# Side chain substitutions in a minibinder for a Vibrio transglutaminase

The starting design is a 64-residue helical minibinder that lies across strands and loops of the T1SS associated transglutaminase from Vibrio ishigakensis. All structures and effects described here come from a prediction model, and real binding may differ.

Target sequence: MVNTINNHYNNTYSYEYDKNIYNTSDFWATPEEFKANMKGDCEDFAIAKFFELKNFGFQDVKLLLVTTQRNTKHMVASVTIHNTVYILDNARDHISYLEERKDLRFEIAFNETDVWAGHGHNSTNTIPMRLKKFQRVLKAR

Starting binder sequence: SEVAEVYDHFFDTQDLDAFVAAKRAIAKRLGTPEAFREAFREAGLEPFADPDIETGRFEEYVNQ

Co-folded model of the target and the binder:
């Protein structure tokens, strides 16, 4: 189910830098904007998957801002089911366990209401949600 | 606190590159994962759940 959602988005939509689509590199598209363009960058894929997981009734879904081993900034989605964390990444054809992604450094995790200082599913490390780009996405729904 | 200011600046700008660089600079100046973790506690955050920073990859992190 989760892997089907990951593969659907990865196979249906094309990767393209937001600068080429929206004339800015700092734009986070809504799922509707992403689907209308049929292409987007890593944030657009992750955000679309986040909402699709929520639509299917998954409860513990987060967006993760990460740094790759090549020191590039990236975004992925996560879902936690019975204390097992799955990572949905537009750069991978199959979902991953968190433990398989030691190549990623987790900088910030967030959902609709909260921000975490890192990836900690049993953590109480939260800061109220203040990310303006994500607030725009939330309001457009 | 210094960590809290880094988070507040990120929320204002949403500049992830600047945020990552500012966090790394704090970690490098503090010199140990224990001091870095304590700085997060001073900001009202729990210790990291990321064991790579806490358990042995700290030198790799600060030297990127």
């Amino acid at each position: 189910m989760v892997n089907t959602i990951n593969n659907h988005y990865n196979n249906t939509y094309s990767y393209e830098y937001d600068k080429n689509i929206y004339n800015t590199s700092d734009f986070w598209a809504t799922p509707e904007e992403f689907k209308a363009n049929m292409k987007g960058d890593c944030e657009d894929f992750a955000i679309a998957k986040f909402f699709e997981l929520k639509n299917f009734g998954f409860q513990d879904v987060k967006l993760l801002l990460v740094t790759t081993q090549r020191n590039t900034k990236h975004m992925v989605a996560s879902v936690t089911i019975h204390n097992t964390v799955y990572i949905l990444d537009n750069a991978r054809d199959h979902i991953s366990y968190l433990e398989e992604r030691k190549d990623l450094r987790f900088e910030i995790a967030f959902n609709e209401t909260d921000v975490w200082a890192g990836h900690g599913h049993n953590s109480t490390n939260t800061i109220p949600m203040r990310l303006k780009k994500f607030q725009r996405v939330l309001k457009a729904r | 606190s210094e960590v809290a200011e880094v988070y507040d600046h990120f929320f204002d700008t949403q500049d992830l590159d600047a945020f990552v660089a500012a966090k790394r600079a704090i970690a490098k100046r503090l010199g140990t994962p224990e001091a870095f973790r304590e700085a997060f506690r001073e900001a009202g955050l729990e210790p990291f759940a990321d064991p790579d920073i806490e358990t042995g990859r700290f030198e790799e992190y600060v030297n990127q």

The binder's F10, F11, L16 and F19 cover a nonpolar patch that includes target L65, I108, I127 and L131. Around it, binder D8, D17 and K23 form salt bridges with target R130, K73 and E107, respectively. Every substitution is made in the binder, and each variant is built on and compared with the running best, initially this design.

## F10I/V20D

What happens with F10I in helix 1 and V20D in helix 2? Predicted binding is reduced, and the variant has no reliable placement. F10 originally rests against target L65, I108 and L131, and V20 against target K73 and E107. Isoleucine may underfill the nonpolar patch, while aspartate could repel E107.

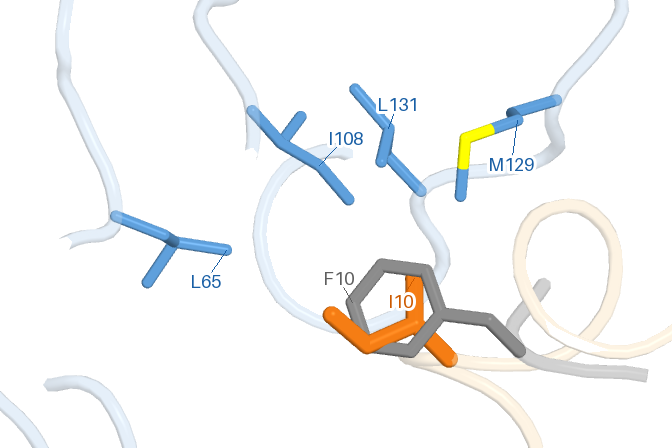
F10I near target L65, I108, M129 and L131, with the old side chain gray, the new one orange and target residues blue. Each close-up shows one of several predicted models, with close polar atoms joined by dashes; the text goes by what most predictions agree on, which may be fewer bonds.

## V20E/Y61D

How does V20E fare with Y61D in helix 5? Predicted affinity is lower, with the binder's position uncertain. Y61 loses the ring that lies against target R105, and position 20 again brings negative charge toward target E107. Either could be responsible.

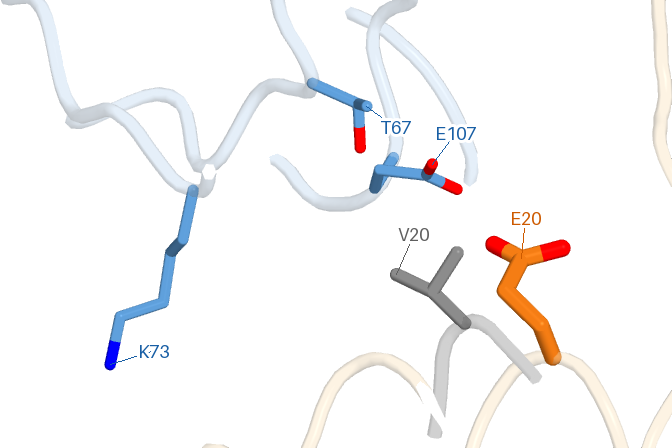
V20E near target T67, K73 and E107.

## Y7R/P47Y

What follows from Y7R in helix 1 and P47Y in helix 4? The predicted effect is negative, and no dependable pose emerges. In the starting design, Y7 touches target A117, while P47 has no lasting contact. Arginine may suit that small nonpolar neighbor poorly, but the cause is unresolved.

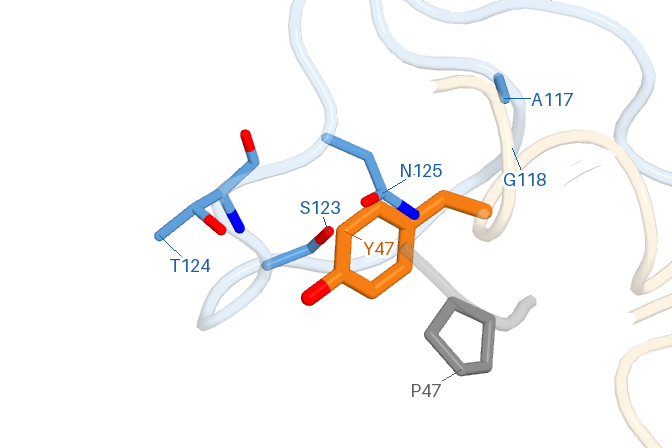
P47Y, overlaid on the earlier pose, near target A117, G118 and N125.

## P47D/R57Y

What about P47D together with R57Y in helix 5? Predicted binding is improved, and this variant becomes the running best. Unlike proline, D47 meets target N125 and hydrogen bonds to it. Y57 has no consistent contact here, but it removes a positive charge from beside target R105. Both changes plausibly help. The binder also shifts, bringing its L16 against target E107.

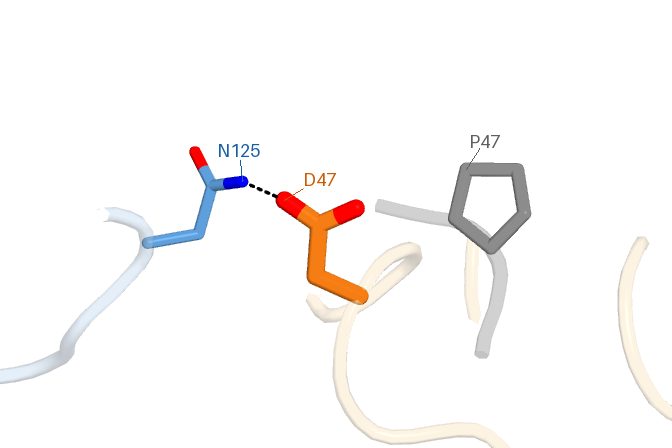
P47D beside target N125, with the old binder overlaid on the new pose.

## F19W/K23R

How do F19W and K23R, both in helix 2, affect the design? Predicted affinity is much lower, and the binder cannot be placed with confidence. In the running best, F19 contacts target I108 and K23 pairs with target E107. The substitutions preserve aromatic character and charge, so their extra bulk or altered shape may be the problem.

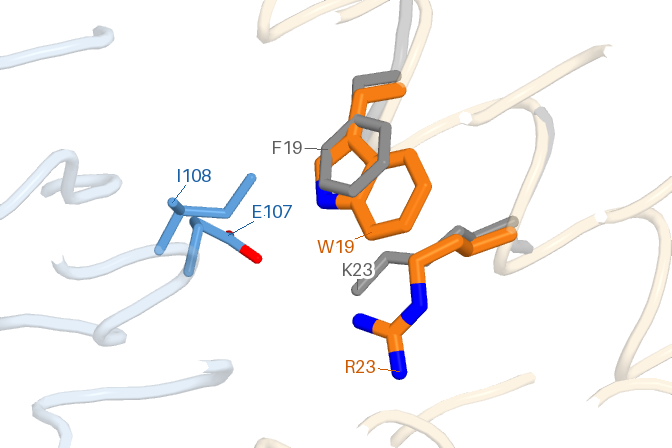
F19W/K23R near target E107 and I108.

## D12E/P51S

What is the effect of D12E in helix 1 with P51S in helix 4? Predicted binding is greatly improved, and both are carried forward. The longer E12 keeps the salt bridge to target K132 and also lies against that residue. S51 grazes target A117 and G118, where proline has no regular contact, and binder F48 gains contact with target I108. Removing proline may let helix 4 settle better, though the two contributions are not separated.

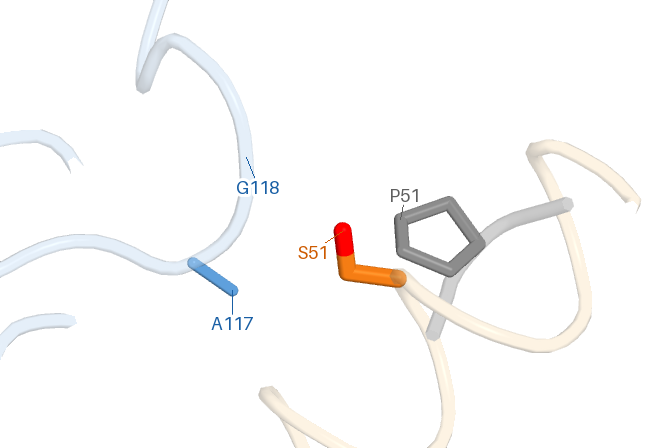
P51S near target A117 and G118.

## L16A/L45F

What comes of L16A in helix 2 and L45F in helix 4? The predicted effect is strongly negative. L16 spans target L65, K73 and E107, whereas alanine reaches only K73. Position 45 contacts target I127 with either side chain, so the lost coverage at 16 is the likelier cause.

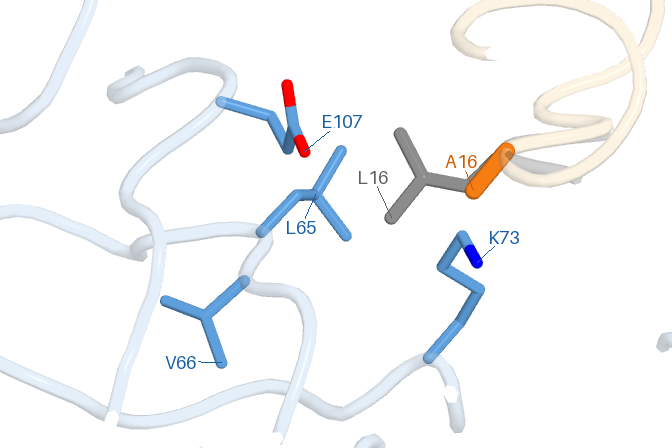
L16A near target L65, V66, K73 and E107.

## Q14G/L45F

And if L45F accompanies Q14G, in the loop after helix 1? Predicted binding is reduced. Q14 fits against target W28, L131 and K133 and hydrogen bonds to the backbone of K132 and K133. Glycine gives this up and only brushes target D26, while F45 stays on target I127. The lost contacts may matter, but this pair cannot establish that.

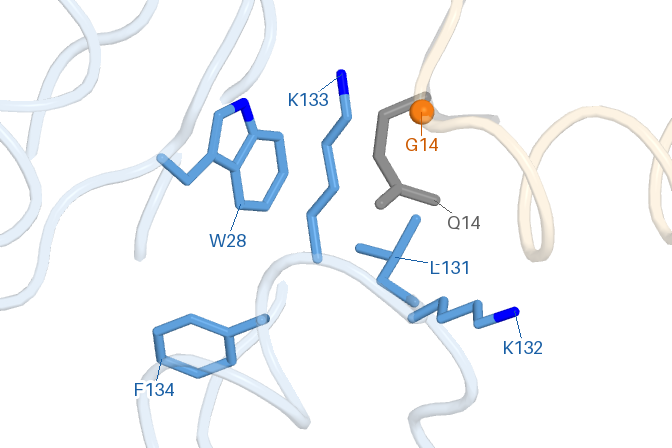
Q14G near target W28, L131, K132 and K133.

## T13W/L16A

How does L16A do alongside T13W in helix 1? Predicted affinity falls sharply. W13 skims target K133, as threonine does, and adds only a faint touch on target D26. A16 again retains just target K73, and binder Q14 loses its hydrogen bond to target K132. Large losses with different partners point toward alanine being too small at 16.

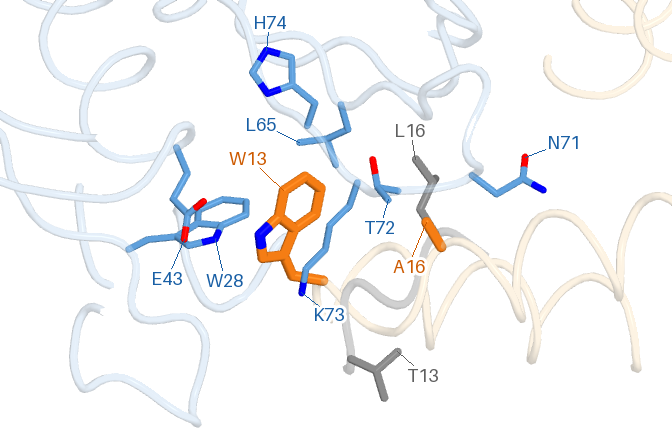
T13W/L16A near target W28, L65 and K73, with the old binder overlaid on the new pose.

## Q14G/V62L

What does Q14G do with V62L in helix 5? Predicted binding is essentially unchanged, so the running best stays. G14 has no persistent contact, nor does either residue at 62. Binder F11 gains target V115, while binder F10 and F48 lose target I108. The contacts do not explain the tolerance, but Q14 appears dispensable in this setting.

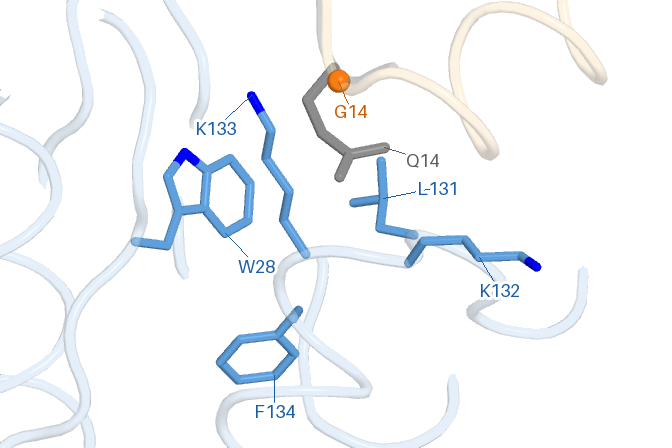
Q14G beside target W28, L131, K132 and K133.

## L16H/S51A

Where do L16H and S51A leave the design? The predicted effect is about neutral, and neither is kept. H16 gives up target L65 and E107 but holds K73 and hydrogen bonds to target T67, which may compensate. A51 grazes target A117 and G118 just as serine does, suggesting that the hydroxyl is not essential.

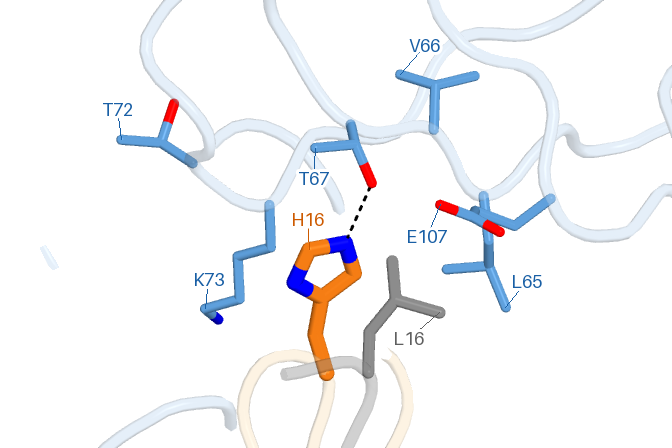
L16H near target L65, T67, K73 and E107.

## L16E/F48I

What results from L16E with F48I in helix 4? Predicted binding is greatly reduced, leaving no trustworthy pose. In the running best, the F48 ring contacts target I108, V115, W116, A117 and I127, a spread that isoleucine probably cannot cover. Glutamate at 16 also puts charge where leucine meets target L65 and E107. Either change could be costly.

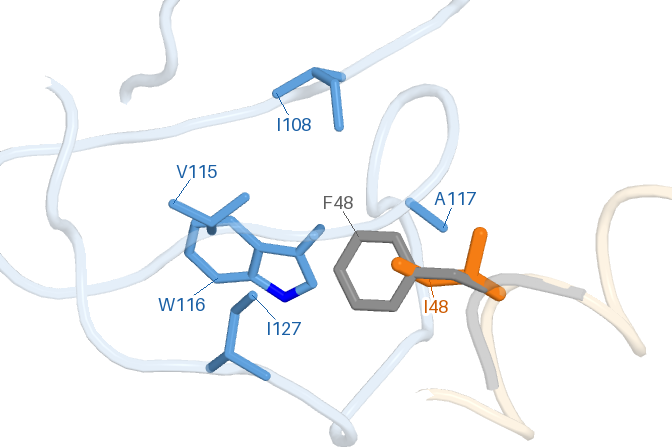
F48I, overlaid on the earlier pose, near target I108, V115, W116, A117 and I127.

## L16V/V20L

What if helix 2 carries L16V and V20L? Predicted affinity stays about level, and the running best is retained. V16 reaches only target K73, while L20 lightly touches target T67 and E107 in place of valine's firmer contact with E107. Since A16 also keeps only K73, contacts alone do not explain the milder outcome. Valine's extra bulk or the larger residue at 20 may preserve coverage.

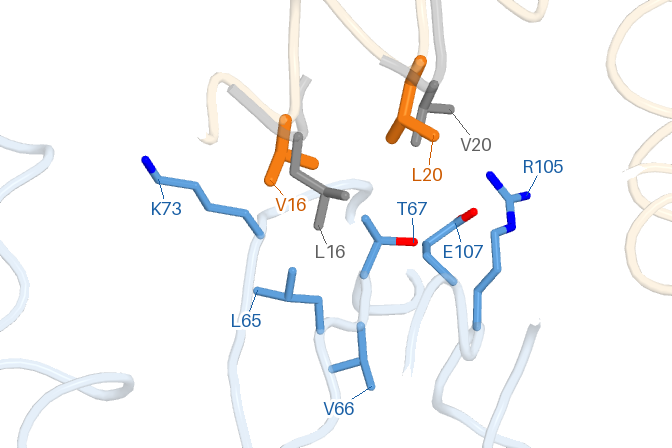
L16V/V20L near target L65, T67, K73 and E107.

## E12D/E60D

How does the design respond to E12D plus E60D in helix 5? Predicted binding is about unchanged, and both glutamates stay. D12 loses the salt bridge and only just reaches target K132, while D60 keeps the salt bridge to target R105. Tolerating this reversal at 12 hints that P51S supplies much of the earlier gain, although the accompanying E60D leaves some doubt.

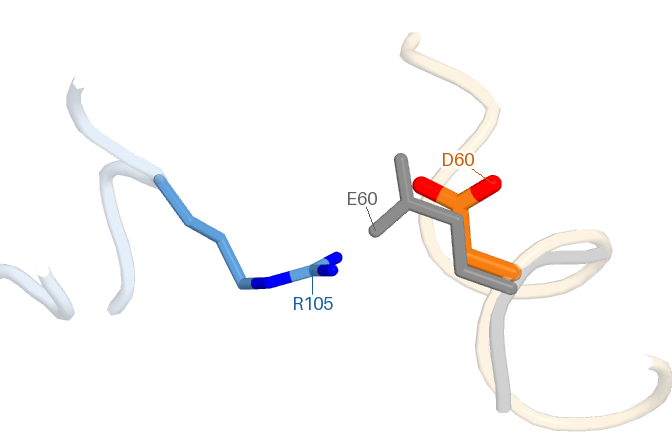
E60D beside target R105.

## Q14I/S51L

What do Q14I and S51L bring? Predicted affinity is lower. I14 contacts target W28, L65 and L131 but cannot make glutamine's side chain hydrogen bonds. L51 presses more fully against target A117 and G118. Meanwhile binder L16, F19 and V20 lose target L65, I108 and E107, respectively, so the new side chains may be nudging helix 2 out of place.

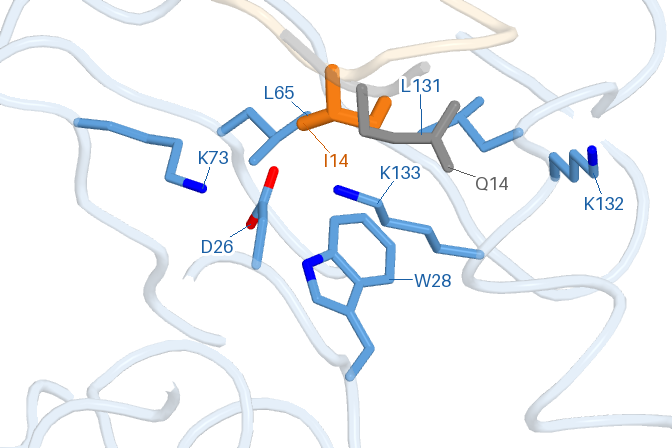
Q14I near target W28, L65, L131, K132 and K133.

## Y7F/L45F

What happens when Y7F joins L45F? The predicted effect is positive, making this the running best. By this stage Y7 has no stable target contact, and neither does F7. F45 meets target I127 as leucine does, and binder F48 loses target V115. These contacts do not explain the gain, though packing within the binder might. L45F also appears in variants with reduced predicted binding, so it cannot take the credit alone.

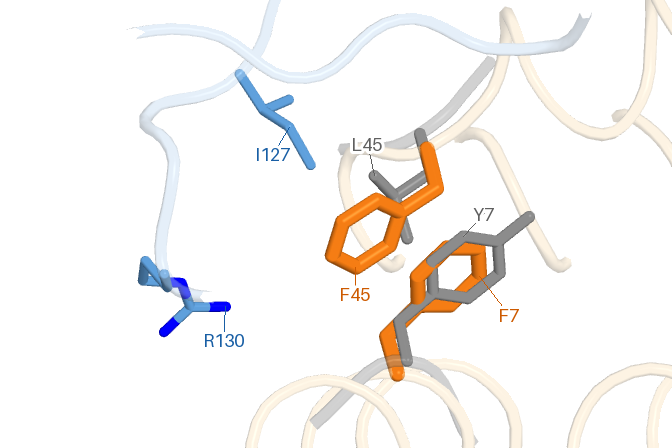
Y7F/L45F near target I127 and R130.

## The resulting design

The best design overall carries Y7F/D12E/L45F/P47D/P51S/R57Y. Its predicted binding is greatly improved over the start, and its interface is modelled with confidence.

Final binder sequence: SEVAEVFDHFFETQDLDAFVAAKRAIAKRLGTPEAFREAFREAGFEDFADSDIETGYFEEYVNQ

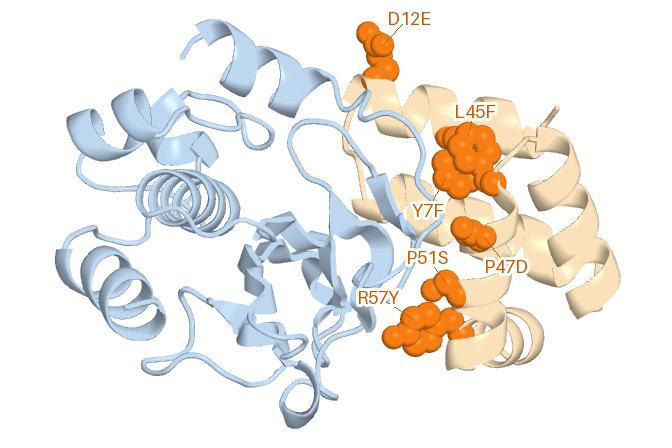
The whole final complex, with the target pale blue, the binder pale orange and side chains that differ from the start as orange spheres.

## What the target wants from a binder

The predictions favor a nonpolar center, with binder F10, F11, F19, F45 and F48 covering target L65, I108, I127 and L131. Position 16 appears to need more bulk than alanine: leucine is retained, and histidine and valine are tolerated in the pairs tried.

Around that center, the favored design places acidic side chains at binder 8, 12, 17 and 60 against target R130, K132, K73 and R105, respectively, and binder K23 against target E107. Binder D47 hydrogen bonds to target N125, neutral Y57 lies against target R105, and a small residue other than proline seems to suit position 51. Binder Q14 bonds to the target backbone, though it is not always needed.

Because the substitutions come in pairs, the cautions are inferences. The predictions argue against acids at binder 16 or 20 near target E107, shrinking the rings at 10 or 48, enlarging 19 and 23 together, and combining bulky nonpolar residues at 14 and 51.